Side-chain substitutions in a minibinder for a pentapeptide repeat protein

The starting design was a helical minibinder of 63 residues, and the model could not settle on how it sat against its target, a pentapeptide repeat family protein from Rhodobacterales. All structures and outcomes described here were predicted by computation, not measured in experiments.

Target sequence: MQGADLSMAKIKGADLRFAKMQGADLSMAKMQGANLFRAELSEVSELTDAALRGASVSSVDDITISQLLPFRYDIFADSTVQLPEGVSRPEHWHPCNADDPERLDYDGFETRWRDWQRSIGQDPENPE

Starting binder sequence: QPKFSEEEREVLKEELAFFAKKNGKDEEELAKKFFEEILPKIEKEGSFKEGIKALKKFLKSYQ

Co-folded model of the target and the binder:
Amino acid sequence: MQGADLSMAKIKGADLRFAKMQGADLSMAKMQGANLFRAELSEVSELTDAALRGASVSSVDDITISQLLPFRYDIFADSTVQLPEGVSRPEHWHPCNADDPERLDYDGFETRWRDWQRSIGQDPENPE
Amino acid sequence: QPKFSEEEREVLKEELAFFAKKNGKDEEELAKKFFEEILPKIEKEGSFKEGIKALKKFLKSYQ
């Protein structure tokens, strides 16, 4: 999918685990509830006006999280995701602190993510 | 023919490695037992979620 034109793509709830989307155009893509576990973006990926409400992000590199920063309040993330100094960490994300070194395991992340989707009024089976 | 992708198998490896480090266990020994003896049975018929469950059950016996 590197360099793909996915602008305005309708990919709600998509399994984008491990997706290589470096240089992809995702402008205005409908990605509500998408799973971005280990997805890869680059500085030249486009996300202008993408819809990411209820999407999840875990185990991504620094470049990928930098592209997703504008959406941080729309998405769920765990302790594997670090934000730049001075950037507020959303309270709904799984905590990331020195006194809790243990990350969620794979099932634990999914459970917390789906619970959060429901808490914001999103149906995980039909995300909007 | 493995059913799980290479990426999915790497997730299982990393979950196992994390457990081994946290609990002072021999990662190589655990990986050999799990990936040679347990995973092939699950991977043939099961989903990746079942693979994760099988890993957790296997590792629980080493706590």
């Amino acid at each position: 999918m590197q360099g793909a034109d996915l602008s305005m793509a309708k990919i709600k709830g998509a399994d984008l685990r491990f997706a290589k989307m470096q240089g992809a155009d995702l402008s205005m893509a409908k990605m509500q509830g998408a799973n971005l576990f280990r997805a890869e973006l680059s500085e030249v990926s486009e996300l202008t006006d993408a819809a990411l409400r209820g999407a999840s992000v875990s185990s991504v590199d620094d470049i990928t999280i930098s592209q997703l920063l504008p959406f941080r309040y729309d998405i769920f993330a765990d302790s594997t995701v670090q934000l730049p100094e001075g950037v507020s960490r959303p309270e709904h994300w799984h905590p990331c602190n020195a006194d809790d070194p243990e990350r969620l395991d794979y099932d634990g992340f999914e459970t917390r993510w789906r619970d959060w989707q429901r808490s914001i009024g999103q149906d995980p089976e039909n995300p909007e | 023919q493995p059913k799980f992708s290479e990426e999915e198998r790497e997730v299982l490896k990393e979950e196992l490695a994390f457990f081994a480090k946290k609990n002072g266990k021999d990662e190589e020994e655990l990986a050999k037992k799990f990936f040679e003896e347990i995973l092939p049975k699950i991977e043939k018929e099961g989903s990746f979620k079942e693979g994760i469950k099988a890993l957790k059950k296997f590792l629980k016996s080493y706590q």

Each trial made substitutions in the binder and was compared with the baseline, meaning the best design up to that point.

Trial 1. Changing glutamate 14 to phenylalanine, phenylalanine 48 to isoleucine, lysine 53 to glutamate and lysine 56 to arginine was computed to be unfavorable. Position 14 lay in helix 1 and the others in helix 3. Neither design had a reliable placement, so contacts could not explain the result, and the start remained the baseline.

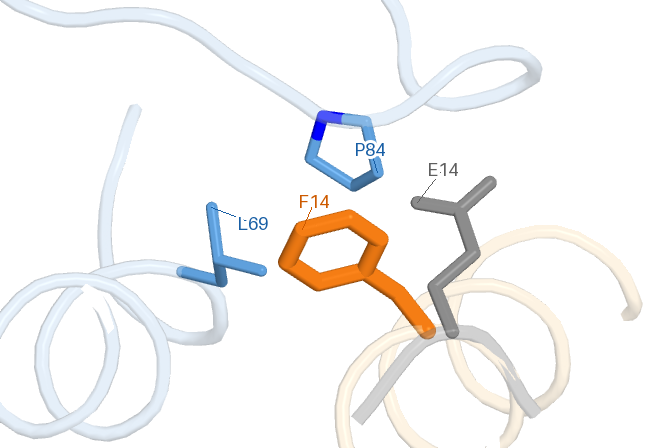
Glutamate 14 to phenylalanine, with the old side chain in gray, the new one in orange and the target's Leu69 and Pro84 in blue. Each close-up shows one of several predicted models, with close polar atoms joined by dashes; the discussion ignores those that don't recur across predictions.

Trial 2. With glutamate 7 to glycine in helix 1 and lysine 49 to phenylalanine in helix 3, the design was less likely to bind, by the model. Glycine tends to destabilize helices, but with no trustworthy interface the cause stayed unknown. Both were dropped.

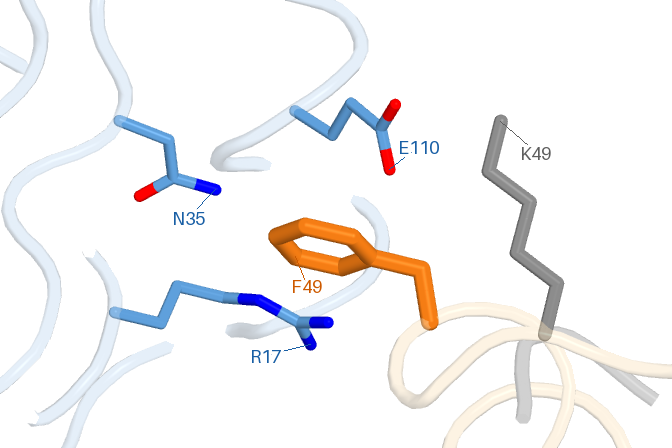
Lysine 49 to phenylalanine, shown with the target's Arg17, Asn35 and Glu110.

Trial 3. Glutamate 7 to arginine and lysine 56 to tyrosine gave what was expected to be a weaker binder. Reversing one charge and replacing another with an aromatic ring left the placement unresolved, and neither was kept.

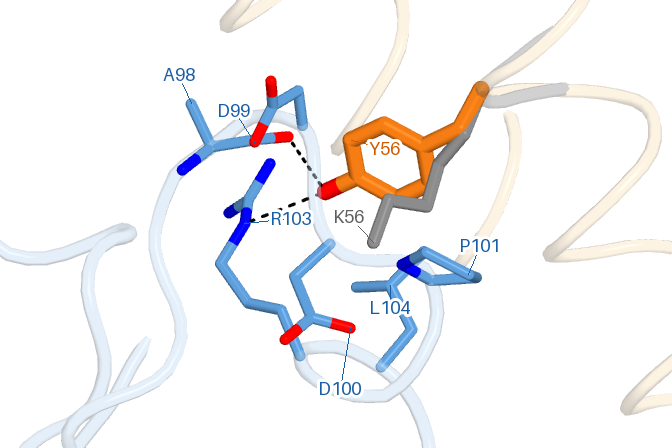
Lysine 56 to tyrosine, shown with the target's Asp99, Asp100, Pro101 and Arg103.

Trial 4. The pairing of glutamate 7 to valine with lysine 56 to arginine was computed to be unfavorable. Valine removed a negative charge while arginine preserved a positive one, but there were no dependable contacts to interpret. The baseline stood.

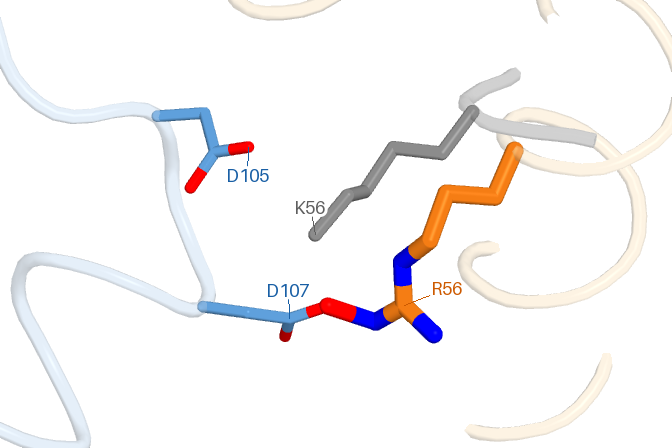
Lysine 56 to arginine, shown with the target's Asp105 and Asp107.

Trial 5. Glutamate 8 to aspartate and lysine 22 to tyrosine, near opposite ends of helix 1, made binding less likely, by the model. The binder still had no definite site, and the pair was discarded.

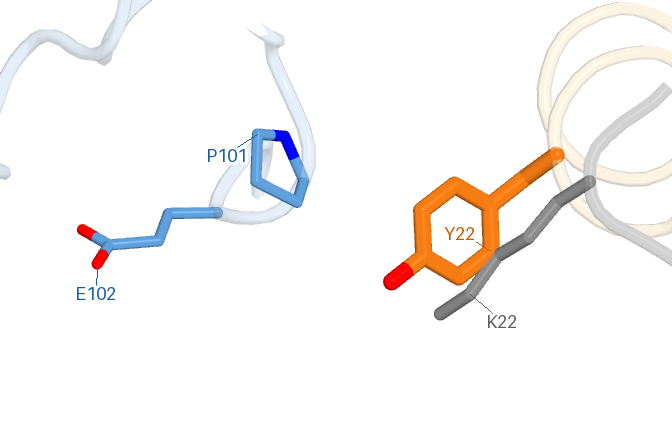
Lysine 22 to tyrosine, shown with the target's Pro101 and Glu102.

Trial 6. A variant carrying glutamate 14 to lysine, lysine 22 to arginine, lysine 49 to glutamine and isoleucine 52 to proline was expected to be a weaker binder. Proline lacks the backbone NH that a helix needs and may have disturbed helix 3, though the uncertain placement gave no evidence either way. None was retained.

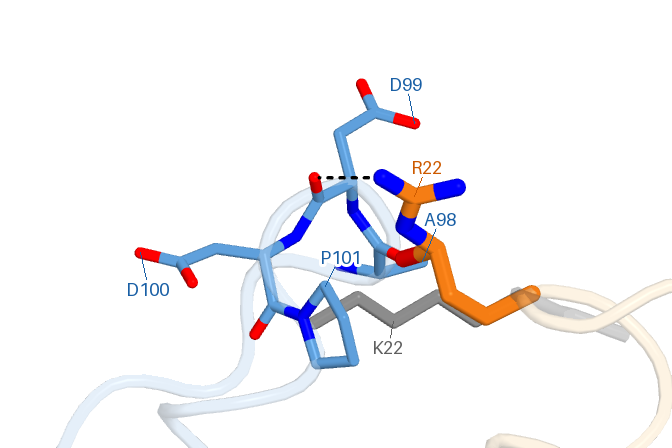
Lysine 22 to arginine, shown with the target's Ala98, Asp99, Asp100 and Pro101.

Trial 7. Glutamate 7 to leucine, glutamate 14 to tyrosine, glutamate 15 to tryptophan and lysine 22 to tyrosine were together computed to be unfavorable. Making helix 1 much more hydrophobic did not establish an interface, and the baseline was unchanged.

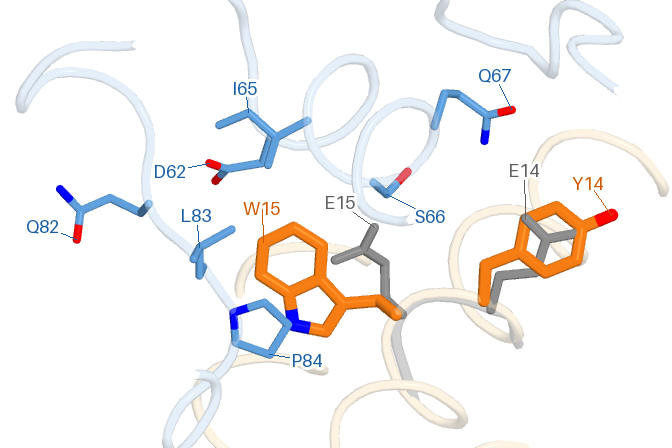
Glutamate 15 to tryptophan and glutamate 14 to tyrosine, shown with target residues including Ile65, Gln67, Leu83 and Pro84.

Trial 8. After glutamate 7 to leucine, lysine 22 to asparagine, phenylalanine 48 to methionine and lysine 56 to tyrosine, the design was less likely to bind, by the model. Its position again remained uncertain, so contacts offered no explanation, and the set was dropped.

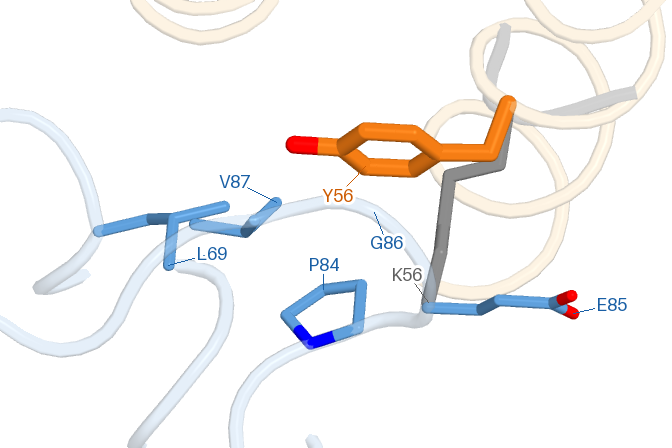
Lysine 56 to tyrosine, shown with the target's Leu69, Pro84, Glu85 and Val87.

Trial 9. Lysine 49 to aspartate, alone, was computed to be favorable. The binder now had a defined placement, in which Asp49 on helix 3 formed a salt bridge with the target's Arg17. The charge reversal probably replaced repulsion with attraction, something that phenylalanine and glutamine, tried earlier in combinations, could not supply. This design became the baseline.

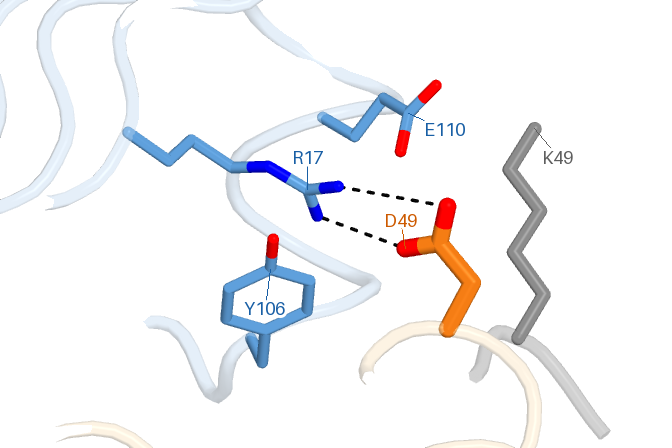
Lysine 49 to aspartate, shown with the target's Arg17, Tyr106 and Glu110.

Trial 10. Glutamate 8 to methionine and isoleucine 52 to methionine produced what was expected to be a stronger binder. Both positions kept their target partners, with residue 8 lying against Phe18 and residue 52 against Tyr106. Methionine is flexible and nonpolar, and may have fitted these rings better. The binder's Glu7 also gained packing and a salt bridge with the target's Arg38. Neither substitution could be credited separately, and both were carried forward.

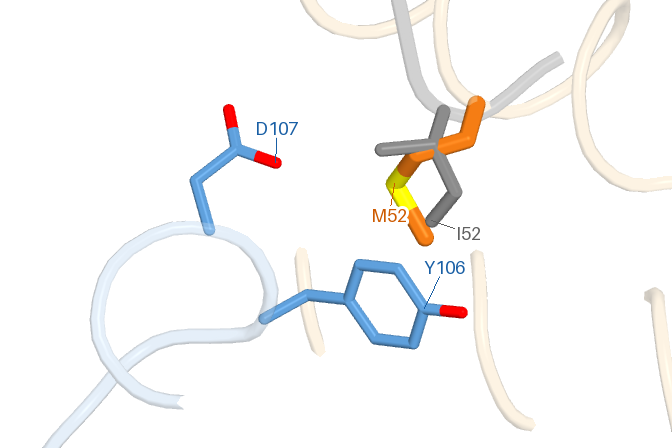
Isoleucine 52 to methionine, shown with the target's Tyr106 and Asp107.

Trial 11. Lysine 3 to glycine with phenylalanine 18 to leucine made the design more likely to bind, by the model. Position 3, in a loop, had no lasting target contact before or after. On helix 1, the binder's Phe18 had touched the target's Arg103 and Asp105, whereas Leu18 touched only Asp105. The binder's Lys22 gained a hydrogen bond to the backbone of Arg103, perhaps because the smaller leucine left it room. The pair entered the baseline, although their separate effects were untested.

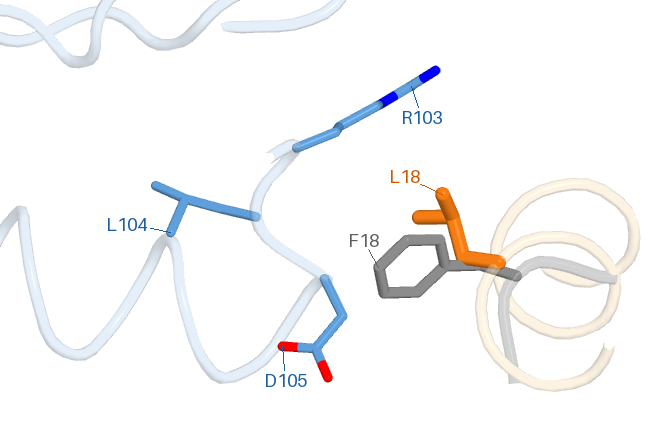
Phenylalanine 18 to leucine, shown with the target's Arg103, Leu104 and Asp105.

Trial 12. Leucine 18 to aspartate and phenylalanine 48 to glutamate were computed to be strongly unfavorable. Leu18 had rested on the target's Asp105, and Phe48 on the target's Phe18 and Tyr106, but the variant had no reliable placement. Aspartate may have been repelled by Asp105, and glutamate was a poor chemical match for two aromatic rings. The baseline was retained.

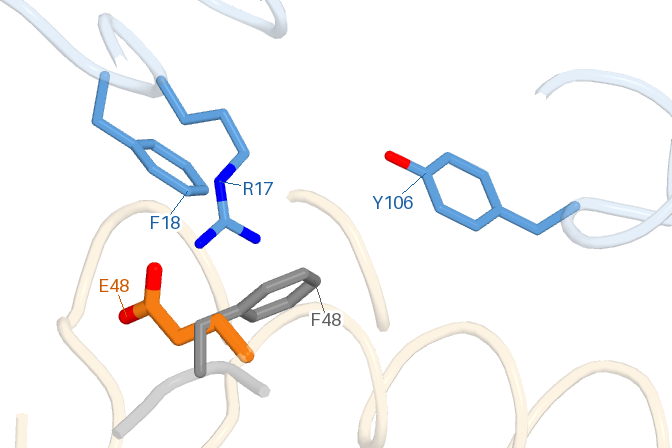
Phenylalanine 48 to glutamate, shown with the target's Arg17, Phe18 and Tyr106.

Trial 13. With glutamate 7 to threonine and phenylalanine 48 to leucine, the design was expected to be a much weaker binder. Glu7 had packed against the target's Phe18 and Arg38 and formed salt bridges with Lys20 and Arg38, despite lying near the like-charged Glu40. Threonine could make neither bridge, and leucine lacked the ring that had met the target's Phe18 and Tyr106. Either loss might explain why the placement became uncertain. Neither substitution was kept.

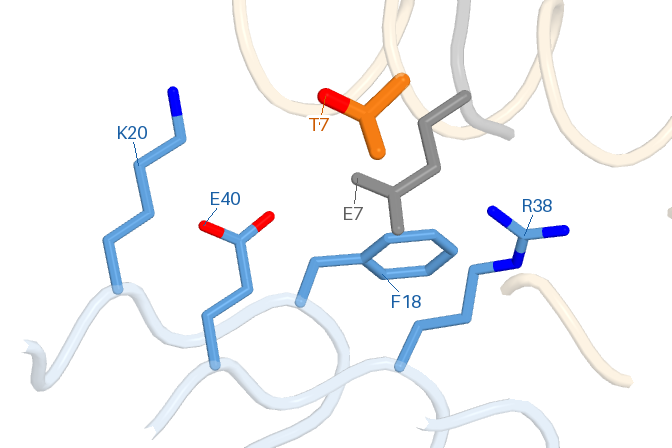
Glutamate 7 to threonine, shown with the target's Phe18, Lys20, Arg38 and Glu40.

Trial 14. Lysine 22 to arginine, isoleucine 42 to alanine, glutamate 43 to aspartate and glutamate 45 to isoleucine were jointly computed to be favorable. Lys22 had hydrogen-bonded to the target backbone at Arg103, and Arg22, with its additional donors, reached the backbone of Pro101 as well. The other three positions lay in a loop and made no persistent target contact in either design. Arginine was therefore a plausible contributor, but it was never isolated, and in trial 6 it had not rescued a design with different substitutions and no settled site. All four joined the baseline.

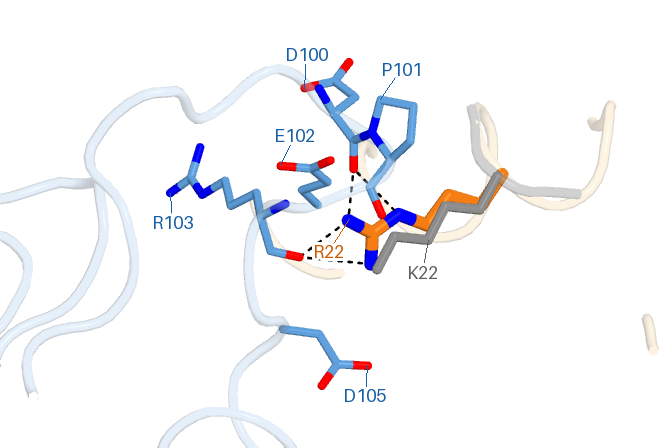
Lysine 22 to arginine, shown with the target's Pro101, Glu102, Arg103 and Asp105.

Trial 15. Methionine 8 to valine, glutamate 15 to proline, leucine 18 to valine and lysine 21 to leucine left the design far less likely to bind, by the model. The variant lost its defined placement. Glu15 had packed against the target's Asp105 and Tyr106 and hydrogen-bonded to the Tyr106 backbone, even though Asp105 shared its charge. Proline could not reproduce that bond and may have kinked helix 1. The shorter valines may also have reached the target's Phe18 and Asp105 less well, while Lys21 had no regular contact to lose. The set was discarded.

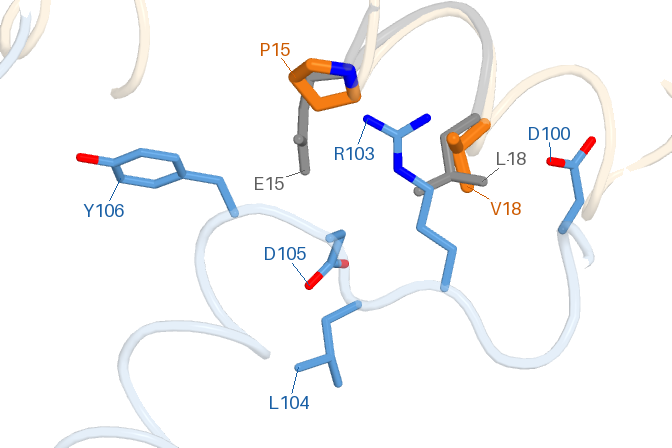
Glutamate 15 to proline and leucine 18 to valine, shown with the target's Arg103, Leu104, Asp105 and Tyr106.

Trial 16. Glutamate 7 to tyrosine with phenylalanine 48 to isoleucine was expected to give a much weaker binder, and no dependable placement remained. Tyrosine removed the charge that had paired with the target's Lys20 and Arg38, and isoleucine removed the ring beside its Phe18 and Tyr106. As in trial 13, the two effects could not be separated, and the baseline stood.

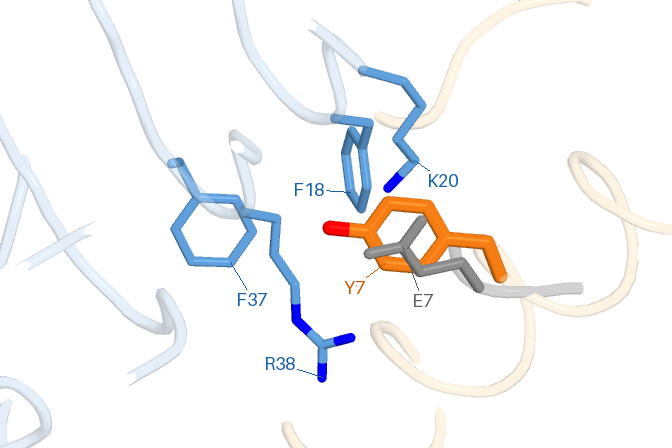
Glutamate 7 to tyrosine, shown with the target's Phe18, Lys20, Phe37 and Arg38.

The best design overall came from trial 14 and included the substitutions kept in trials 9, 10 and 11. It was far more likely to bind than the start, by the model, and its interface was predicted with confidence.

Final binder sequence: QPGFSEEMREVLKEELALFAKRNGKDEEELAKKFFEEILPKADKIGSFDEGMKALKKFLKSYQ

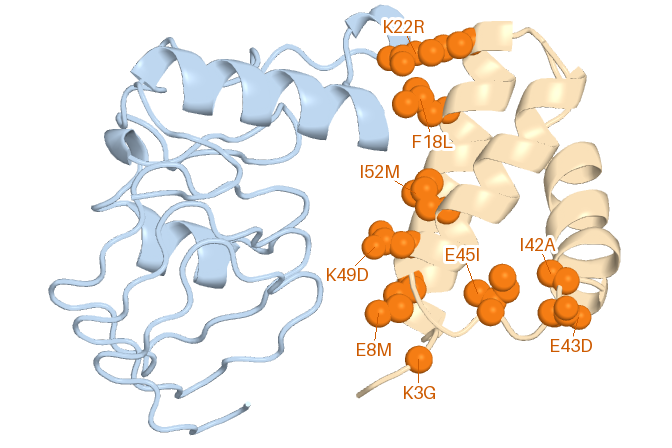
The whole final complex, with the target in pale blue, the binder in pale orange and the side chains that differ from the start as orange spheres.

The predictions favored nonpolar side chains from helices 1 and 3 against the target's aromatic residues. The binder's Met8 lay on the target's Phe18, Val11 on Phe18, Phe37 and Arg38, Phe48 on Phe18 and Tyr106, and Met52 on Tyr106.

Around this patch, they favored complementary charges. The binder's Asp49, the only substitution tested alone, paired with the target's Arg17. Likewise, Glu7 paired with the target's Lys20 and Arg38, Glu14 with Arg38, and Lys56 with Asp107. Along the target's stretch from Pro101 to Tyr106, the preferred design used Arg22 and Glu15 for hydrogen bonds to the backbone, and a medium-sized nonpolar residue, Leu18, against Asp105.

The predictions argued against a positive charge at binder position 49. More tentatively, since these changes came only in combinations, they also argued against losing the acid at 7 or the aromatic ring at 48, placing an acid at 18, and putting proline within either contacting helix.